# Fitting an antibody to N-alpha-acetyltransferase 40

How can an antibody grip a surface where acidic side chains lie among aromatic rings and scattered positive charges? This site on N-alpha-acetyltransferase 40 from Malassezia calls for a balance of charge, hydrogen bonding and shape. All structures and binding effects here come from computation, and experiments might show otherwise.

The target sequence is: MRIENQKGSESIDDIAIECARASELSVFLREEIYILLERNMRAMYEQNWSWDDSVKRSELEHPSSRFLLAILPRGKDTSVRRRTRHSGSDPCLIGFIMWRFEDYDALPDDPVSRPLENTMEVAYCYEMQINAAHRGRGIGSQLLQLLEAIAWRTHMRKVVLTVFKDNLNARKFYTKCKYVMDATSPSDDPDDPYRAVIMSKSNREQPALSS

The starting antibody Fv is: VH: QVQLQQSDAELVKPGASVKISCKASGYRFRHNQIHWVKQKPEQGLEWIGYIILYDGETKYNEKFKGKATLTADKSSSTAYMQLNSLTSEDSAVYFCKMFPPDYWGQGTTLTVSS VL: DIVMTQSQKFMSTSLGNRVSVTCKASQNIRSNLAWFQQKPGQSPKTLIYSASNRLSGVPDRFTGSGSGTDFTLTINNVQSEDLAEYFCQQSYDSVVTFGGGTKLEIK

The two are predicted to dock like this:
Amino acid sequence: MRIENQKGSESIDDIAIECARASELSVFLREEIYILLERNMRAMYEQNWSWDDSVKRSELEHPSSRFLLAILPRGKDTSVRRRTRHSGSDPCLIGFIMWRFEDYDALPDDPVSRPLENTMEVAYCYEMQINAAHRGRGIGSQLLQLLEAIAWRTHMRKVVLTVFKDNLNARKFYTKCKYVMDATSPSDDPDDPYRAVIMSKSNREQPALSS
Amino acid sequence: QVQLQQSDAELVKPGASVKISCKASGYRFRHNQIHWVKQKPEQGLEWIGYIILYDGETKYNEKFKGKATLTADKSSSTAYMQLNSLTSEDSAVYFCKMFPPDYWGQGTTLTVSS
Amino acid sequence: DIVMTQSQKFMSTSLGNRVSVTCKASQNIRSNLAWFQQKPGQSPKTLIYSASNRLSGVPDRFTGSGSGTDFTLTINNVQSEDLAEYFCQQSYDSVVTFGGGTKLEIK
Repeated sequence: MRIENQKGSESIDDIAIECARASELSVFLREEIYILLERNMRAMYEQNWSWDDSVKRSELEHPSSRFLLAILPRGKDTSVRRRTRHSGSDPCLIGFIMWRFEDYDALPDDPVSRPLENTMEVAYCYEMQINAAHRGRGIGSQLLQLLEAIAWRTHMRKVVLTVFKDNLNARKFYTKCKYVMDATSPSDDPDDPYRAVIMSKSNREQPALSS
Repeated sequence: QVQLQQSDAELVKPGASVKISCKASGYRFRHNQIHWVKQKPEQGLEWIGYIILYDGETKYNEKFKGKATLTADKSSSTAYMQLNSLTSEDSAVYFCKMFPPDYWGQGTTLTVSS
Repeated sequence: DIVMTQSQKFMSTSLGNRVSVTCKASQNIRSNLAWFQQKPGQSPKTLIYSASNRLSGVPDRFTGSGSGTDFTLTINNVQSEDLAEYFCQQSYDSVVTFGGGTKLEIK
């Protein structure tokens, strides 16, 4: 899916959204994803936990990792309607989501759980990152909405994610997107040693709870 | 509270193999790493490697490749370390450690004696 | 391999004093350093992660500082229960390495 500029002239707002498995990423794009992730999150990881380069790279390369990529073709000219790779331009990564489909705990007190269910299938959003220069343009919400559409079409029960307790901007963003604290989340209590919470959004066609 | 419970001390003969367990309790995280660390008396700590409980991915210190094999059972939240071809140099206390956040198991003493 | 050096193997102090345990990395590791306490006969216990962040439940008399190659664990107002060995760990490289440890004794 592409986010296209509706004007009569080409602009840098011509954002293309591409879906890929980890194995389908070019070496260039994989490195650009890591650089964006490191730029956006390294300080937060160092503040709360730690940053491990090899662990993060391994997560991006894992066979189960899937990506939604927001890309601008490099070398765009707003007066020219065609795109070309001849200019030596590499695509400009604007943002991405990395997710996996996973079995997740189905707790008895979770409104989404079915009777006697121990696990449910979810789309787990491992990372969502937007280039700082492009924030505030709705790109993040569009990527997340697309992940949700994919999740519901593939019969996932939830979209689930982890966010650091002190990442207030991300928490506000997810709350605005109708995410709530997941039943499995660690406490938001300051005395809780865990530095993160788990937020989720349920599939609208969720099963009825047993009474 | 996160807790890591390791299996009991082992006394084994040279040439044998041993399997040490590390059970995580007190929370449910599938993406956490279980690291293994060797400590001999009057010596420092040596990192053996880690395993990710959810997907079974491992990373090893090159010194321990062939000596140690890391596995996990994610349904029971238990990690295992098998040590092969034991010699007296393998006698040590072995710790498991969760990350993140860092929590240590109580240690398992391995004595290799004929 | 990143070598972690704790140049003082033993330190002696009195109750109430301030002590500093140092750790030097053989290359820049940014803030990817943790400090652990190991009391006699016990397993290690994490005190500081990310060079300067106390783990929940660790007394505020323990502070970590430094970045790059030089790191310090400072214990203010030393208490009798602080009798332990202290060691650092780096995780910047995919291969984790530890400092040799510093034993703190209380006179």

Numbering is sequential along each chain. Antibody residues are marked VH or VL. Each design is compared with the template, the best design up to that point.

## 1. VH position 30

What happens on changing VH arginine 30 to tyrosine, in CDR-H1?

Predicted affinity falls sharply, and the starting design remains the template. The arginine lies against target Tyr104 and forms a salt bridge with Asp105. Tyrosine touches and hydrogen-bonds to Asp105 but gives up the Tyr104 contact. Its rigid, bulky ring may fit poorly here.

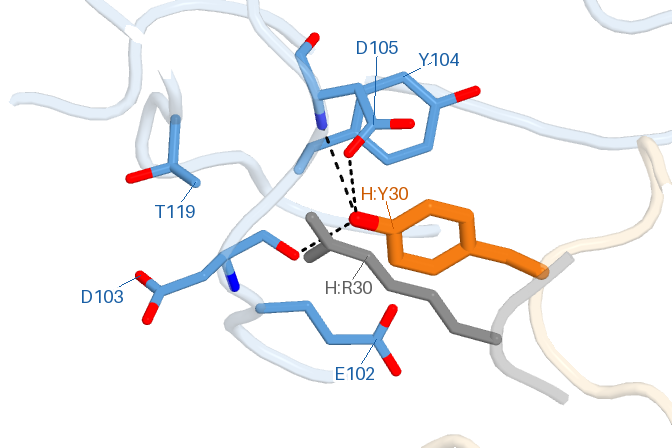
VH arginine 30 to tyrosine near target Tyr104 and Asp105, with the old side chain gray, the new one orange and target residues blue. Each close-up shows one of several predicted models, with close polar atoms joined by dashes; a bond that most other predictions lack is treated as absent in the text.

## 2. VL position 53

How does VL asparagine 53 to tyrosine, in CDR-L2, fare?

The predicted effect is strongly negative, so the template stands. Asparagine hydrogen-bonds to the backbone of target Gln47. Tyrosine may be too long to do the same, but this design cannot be positioned reliably, leaving the cause uncertain.

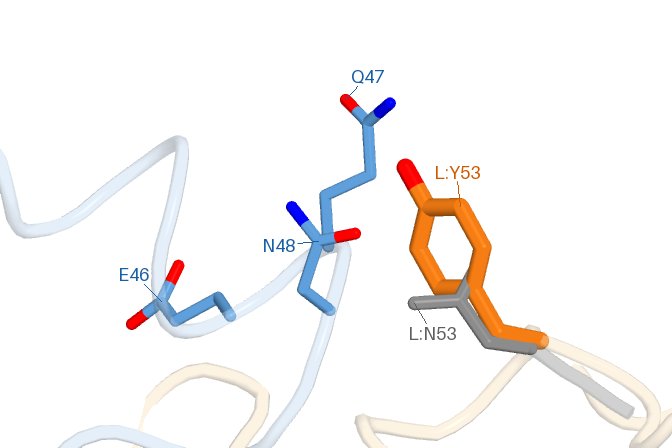
VL asparagine 53 to tyrosine near target Glu46, Gln47 and Asn48.

## 3. VH positions 28 and 54

What follows from pairing VH arginine 28 to leucine (CDR-H1) with VH tyrosine 54 to aspartate (CDR-H2)?

Computed binding goes far down, and neither replacement is kept. In the template, the arginine grazes target Asp105 and the tyrosine rests on Glu102. The new geometry is uncertain. Removing a positive charge and adding a negative one beside an acidic strand could cause repulsion, but neither replacement can be singled out.

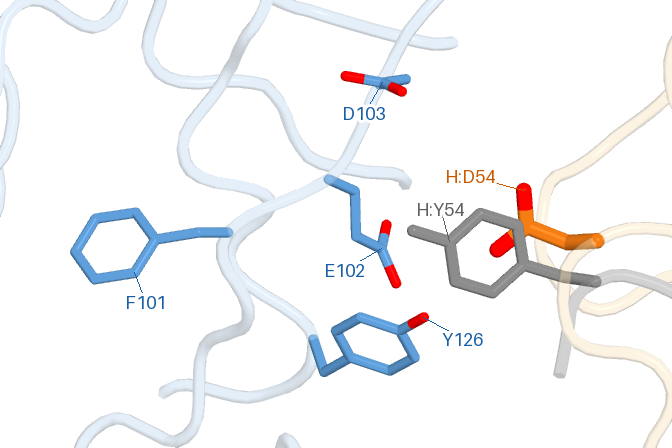
VH tyrosine 54 to aspartate near target Glu102, Asp103 and Tyr126.

## 4. VL position 55

What does VL leucine 55 to phenylalanine do in CDR-L2?

Predicted affinity rises, making this design the template. Leucine has no consistent contact with the target, whereas phenylalanine reaches Pro193. Aromatic faces stack well against proline rings, which plausibly explains the gain. Elsewhere, VH Arg28 meets target Pro186 and VH His31 hydrogen-bonds to target Tyr126.

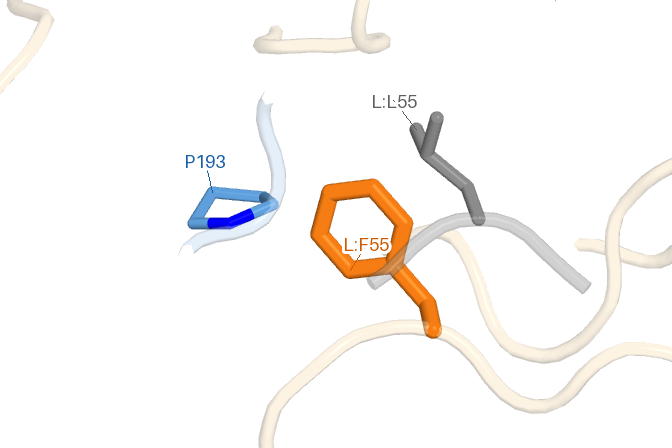
VL leucine 55 to phenylalanine beside target Pro193.

## 5. VH position 54

Where does VH tyrosine 54 to asparagine lead?

The predicted effect is positive, and asparagine joins the template. The tyrosine only brushes target Glu102 and Asp103, while the smaller amide hydrogen-bonds to Glu102 and Tyr126. A compact, neutral donor seems suited to this acidic patch. CDR-H1 contacts also rearrange, with VH Arg28 leaving target Pro186 for Leu107 and Thr184.

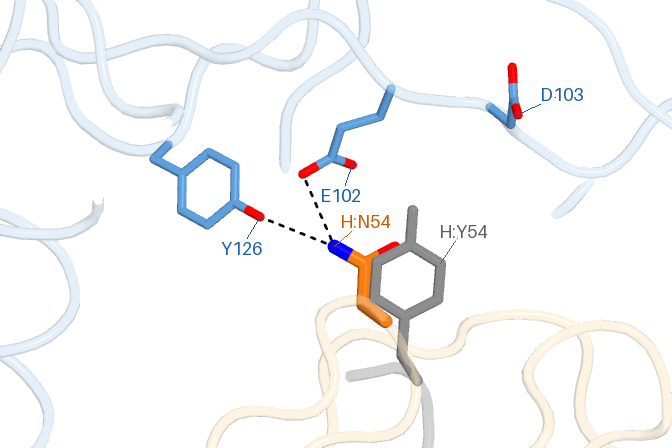
VH tyrosine 54 to asparagine near target Glu102, Asp103 and Tyr126.

## 6. VH position 28

What is the effect of VH arginine 28 to lysine?

Computed binding holds about level, so arginine stays. It touches target Leu107 and Thr184 and hydrogen-bonds to the Ala183 backbone. Lysine lacks that bond and lies against Asp105 and Thr184. Either long, positive side chain appears adequate.

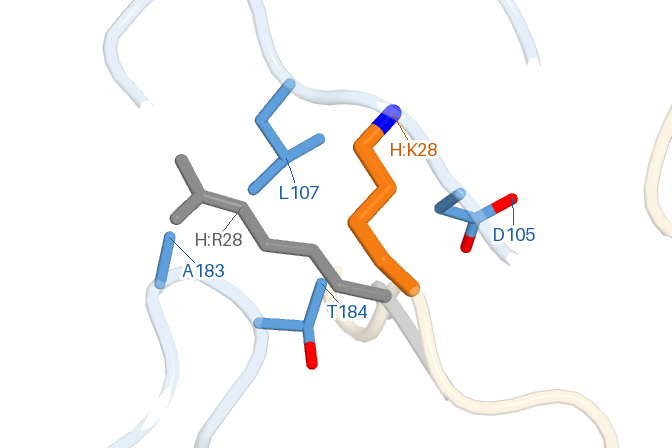
VH arginine 28 to lysine among target Asp105, Leu107, Ala183 and Thr184.

## 7. VL position 49

How does the framework replacement VL tyrosine 49 to phenylalanine compare?

Predicted affinity barely moves, and the template is retained. Both rings sit against target Asn48 and Arg195, but only tyrosine hydrogen-bonds to Arg195. Its hydroxyl apparently adds little, perhaps because water is an equally good partner.

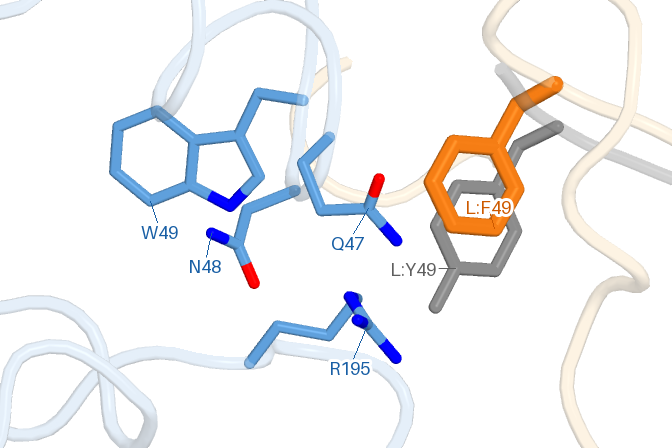
VL tyrosine 49 to phenylalanine near target Asn48 and Arg195.

## 8. VH position 103

What comes of VH tyrosine 103 to glutamine, in CDR-H3?

The predicted effect is roughly neutral, and tyrosine remains. Its ring touches target Pro193, whereas glutamine finds no lasting partner. VH Tyr27 also loses contact with target Tyr194. These contacts seem dispensable, possibly because VL Phe55 already covers the proline.

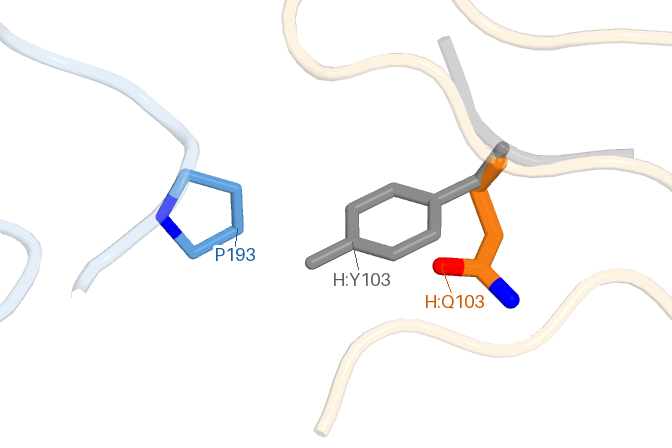
VH tyrosine 103 to glutamine beside target Pro193.

## 9. VH positions 54 and 55

What if VH asparagine 54 to tryptophan accompanies VH aspartate 55 to serine, both in CDR-H2?

Predicted affinity falls steeply, and the pair is dropped. Tryptophan merely skims target Asp103, forfeiting asparagine's hydrogen bonds to Glu102 and Tyr126. Serine loses aspartate's salt bridge with target Arg100, and VH Glu57 no longer bonds to target His62. The loop's polar network appears to unravel, though the blame cannot be divided.

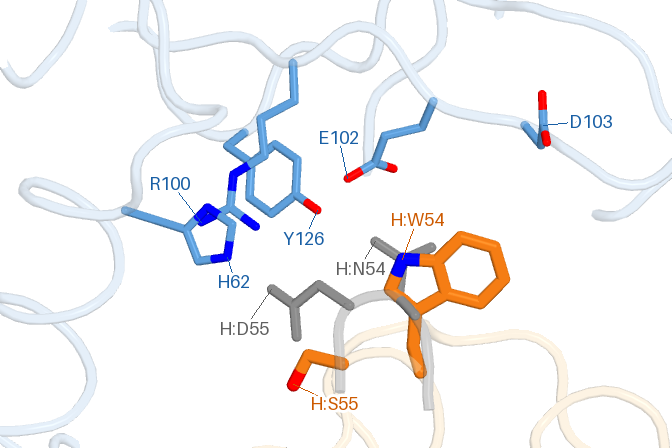
VH asparagine 54 to tryptophan and VH aspartate 55 to serine near target Arg100, Glu102 and Tyr126.

## 10. VH position 30

How does the template respond to VH arginine 30 to asparagine?

Computed binding is essentially unchanged, so arginine is kept. Asparagine trades the salt bridge with target Asp105 for a glancing contact, while VH His31 takes over from VH Asn54 in bonding to target Tyr126. Lost charge alone therefore seems unlikely to explain design 1, although the template has changed since then.

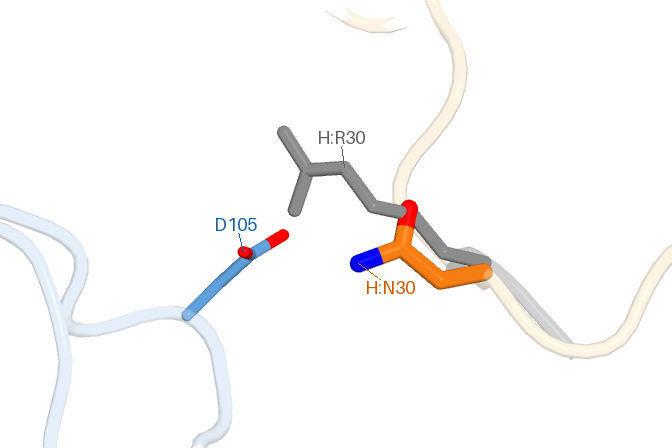
VH arginine 30 to asparagine beside target Asp105.

## 11. VH position 57 and VL position 96

What results from VH glutamate 57 to aspartate (CDR-H2) together with VL valine 96 to tyrosine (CDR-L3)?

Computed binding goes up, and both replacements enter the template. The shorter aspartate keeps the hydrogen bond to target His62 with less packing. Where valine has no regular partner, tyrosine touches and hydrogen-bonds to target Asp52. VH Lys59 gains a bond to target Ser54, although VL Asp93 now sits near the like-charged Asp52. Tyrosine's reach is an attractive explanation, but neither replacement is tested alone.

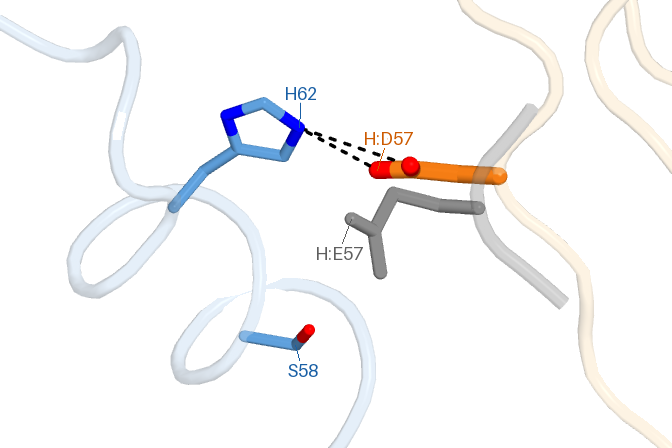
VH glutamate 57 to aspartate near target Ser58 and His62.

## 12. VH position 30

What does VH arginine 30 to lysine bring?

The predicted effect is negligible, leaving the template as it is. Lysine preserves the salt bridge and lies against target Asp105. Since asparagine is also tolerated, this position seems to accept flexible or small polar side chains more readily than a ring.

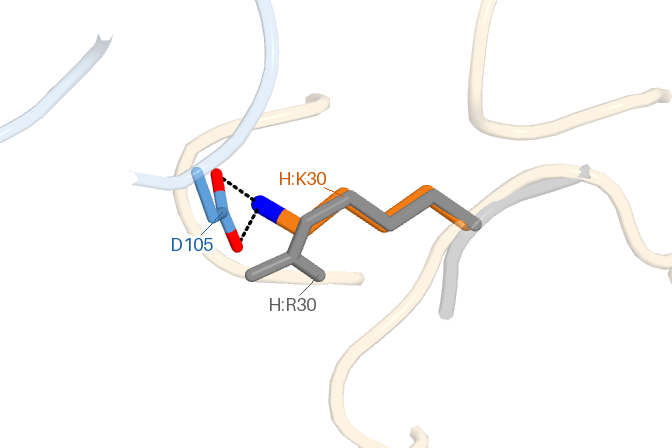
VH arginine 30 to lysine beside target Asp105.

## 13. VH position 29

How does VH phenylalanine 29 to leucine play out in CDR-H1?

Predicted affinity stays about the same, and phenylalanine is retained. Its ring nestles among target Tyr124, Tyr194 and Ile198. Leucine keeps Tyr194 and Ile198 and exchanges Tyr124 for Pro186, suggesting that hydrophobic bulk matters more than aromaticity.

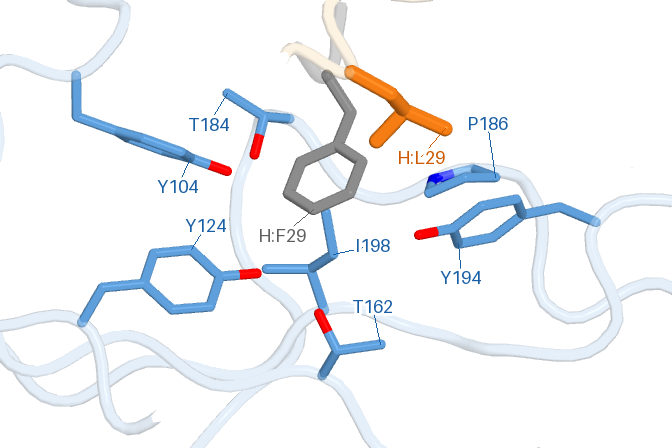
VH phenylalanine 29 to leucine among target Tyr124, Pro186, Tyr194 and Ile198.

## 14. VH position 59 and VL position 50

What happens when VH lysine 59 to arginine (CDR-H2) is combined with VL serine 50 to lysine (CDR-L2)?

The predicted effect is heavily negative, and the template is unchanged. Arginine keeps the hydrogen bond to target Ser54 but loses the Asp52 salt bridge and the Val55 contact. The serine bonds to the backbone of target Glu46 and Gln47, whereas its replacement bonds to that of Glu46 and Trp49. The antibody shifts, and VH loses hydrogen bonds to target His62, Glu102 and Asp103. Either larger side chain might be displacing it.

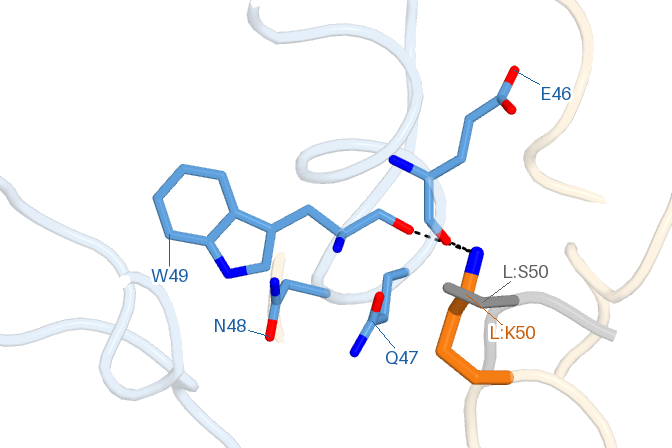
VL serine 50 to lysine near target Glu46, Gln47 and Trp49.

## 15. VH positions 50 and 100

What about VH tyrosine 50 to lysine (CDR-H2) with VH proline 100 to arginine (CDR-H3)?

Computed binding goes down markedly, so neither is adopted. The tyrosine scarcely reaches target Val55, while lysine forms a salt bridge with Asp52. Arginine keeps proline's contact with target Trp49 and adds a backbone hydrogen bond. These local gains do not explain the result, but VH again loses its bonds to target His62, Glu102 and Asp103. Removing proline could loosen the loop, though its role is not isolated.

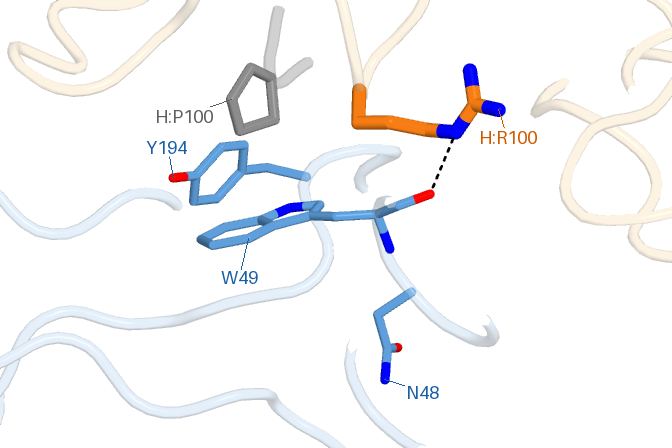
VH proline 100 to arginine near target Asn48, Trp49 and Tyr194.

## What this target wants

Design 11 is the best overall, with a confidently modelled interface and predicted affinity far above the start. It carries VH Asn54, VH Asp57, VL Phe55 and VL Tyr96.

Its sequence is: VH: QVQLQQSDAELVKPGASVKISCKASGYRFRHNQIHWVKQKPEQGLEWIGYIILNDGDTKYNEKFKGKATLTADKSSSTAYMQLNSLTSEDSAVYFCKMFPPDYWGQGTTLTVSS VL: DIVMTQSQKFMSTSLGNRVSVTCKASQNIRSNLAWFQQKPGQSPKTLIYSASNRFSGVPDRFTGSGSGTDFTLTINNVQSEDLAEYFCQQSYDSVYTFGGGTKLEIK

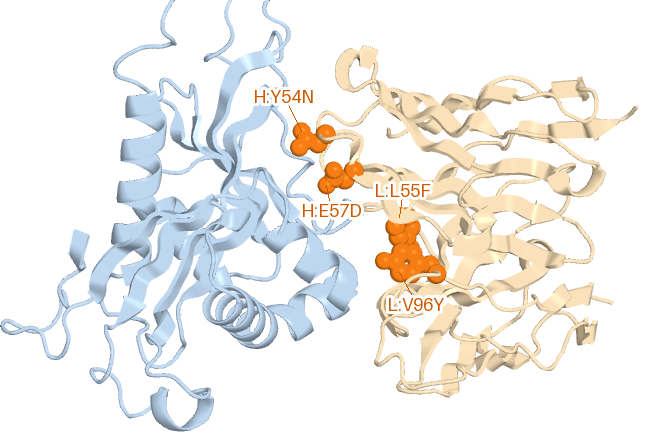
The final complex, with the target pale blue, the antibody pale orange and side chains that differ from the start shown as orange spheres.

The predictions favor an aromatic ring at VL 55 against target Pro193 and a compact, neutral hydrogen-bond donor at VH 54 facing Glu102. They also favor VL Tyr96 at target Asp52 together with VH Asp57 at His62.

Around these, the modelled interface rests on a hydrophobic VH 29 against target Tyr194 and Ile198, and on VH Phe99 and Pro100 against Trp49. VH Asp55 and Lys59 pair with target Arg100 and Asp52, while the small, polar VL Ser50 and Asn53 meet the target backbone around Gln47. There is latitude for lysine at VH 28, lysine or asparagine at VH 30, glutamine at VH 103 and phenylalanine at VL 49.

The predictions disfavor tyrosine at VH 30 or VL 53. With less certainty, since these replacements come in pairs, they warn against aspartate or tryptophan at VH 54 and against new positive charges that come at the cost of existing hydrogen bonds.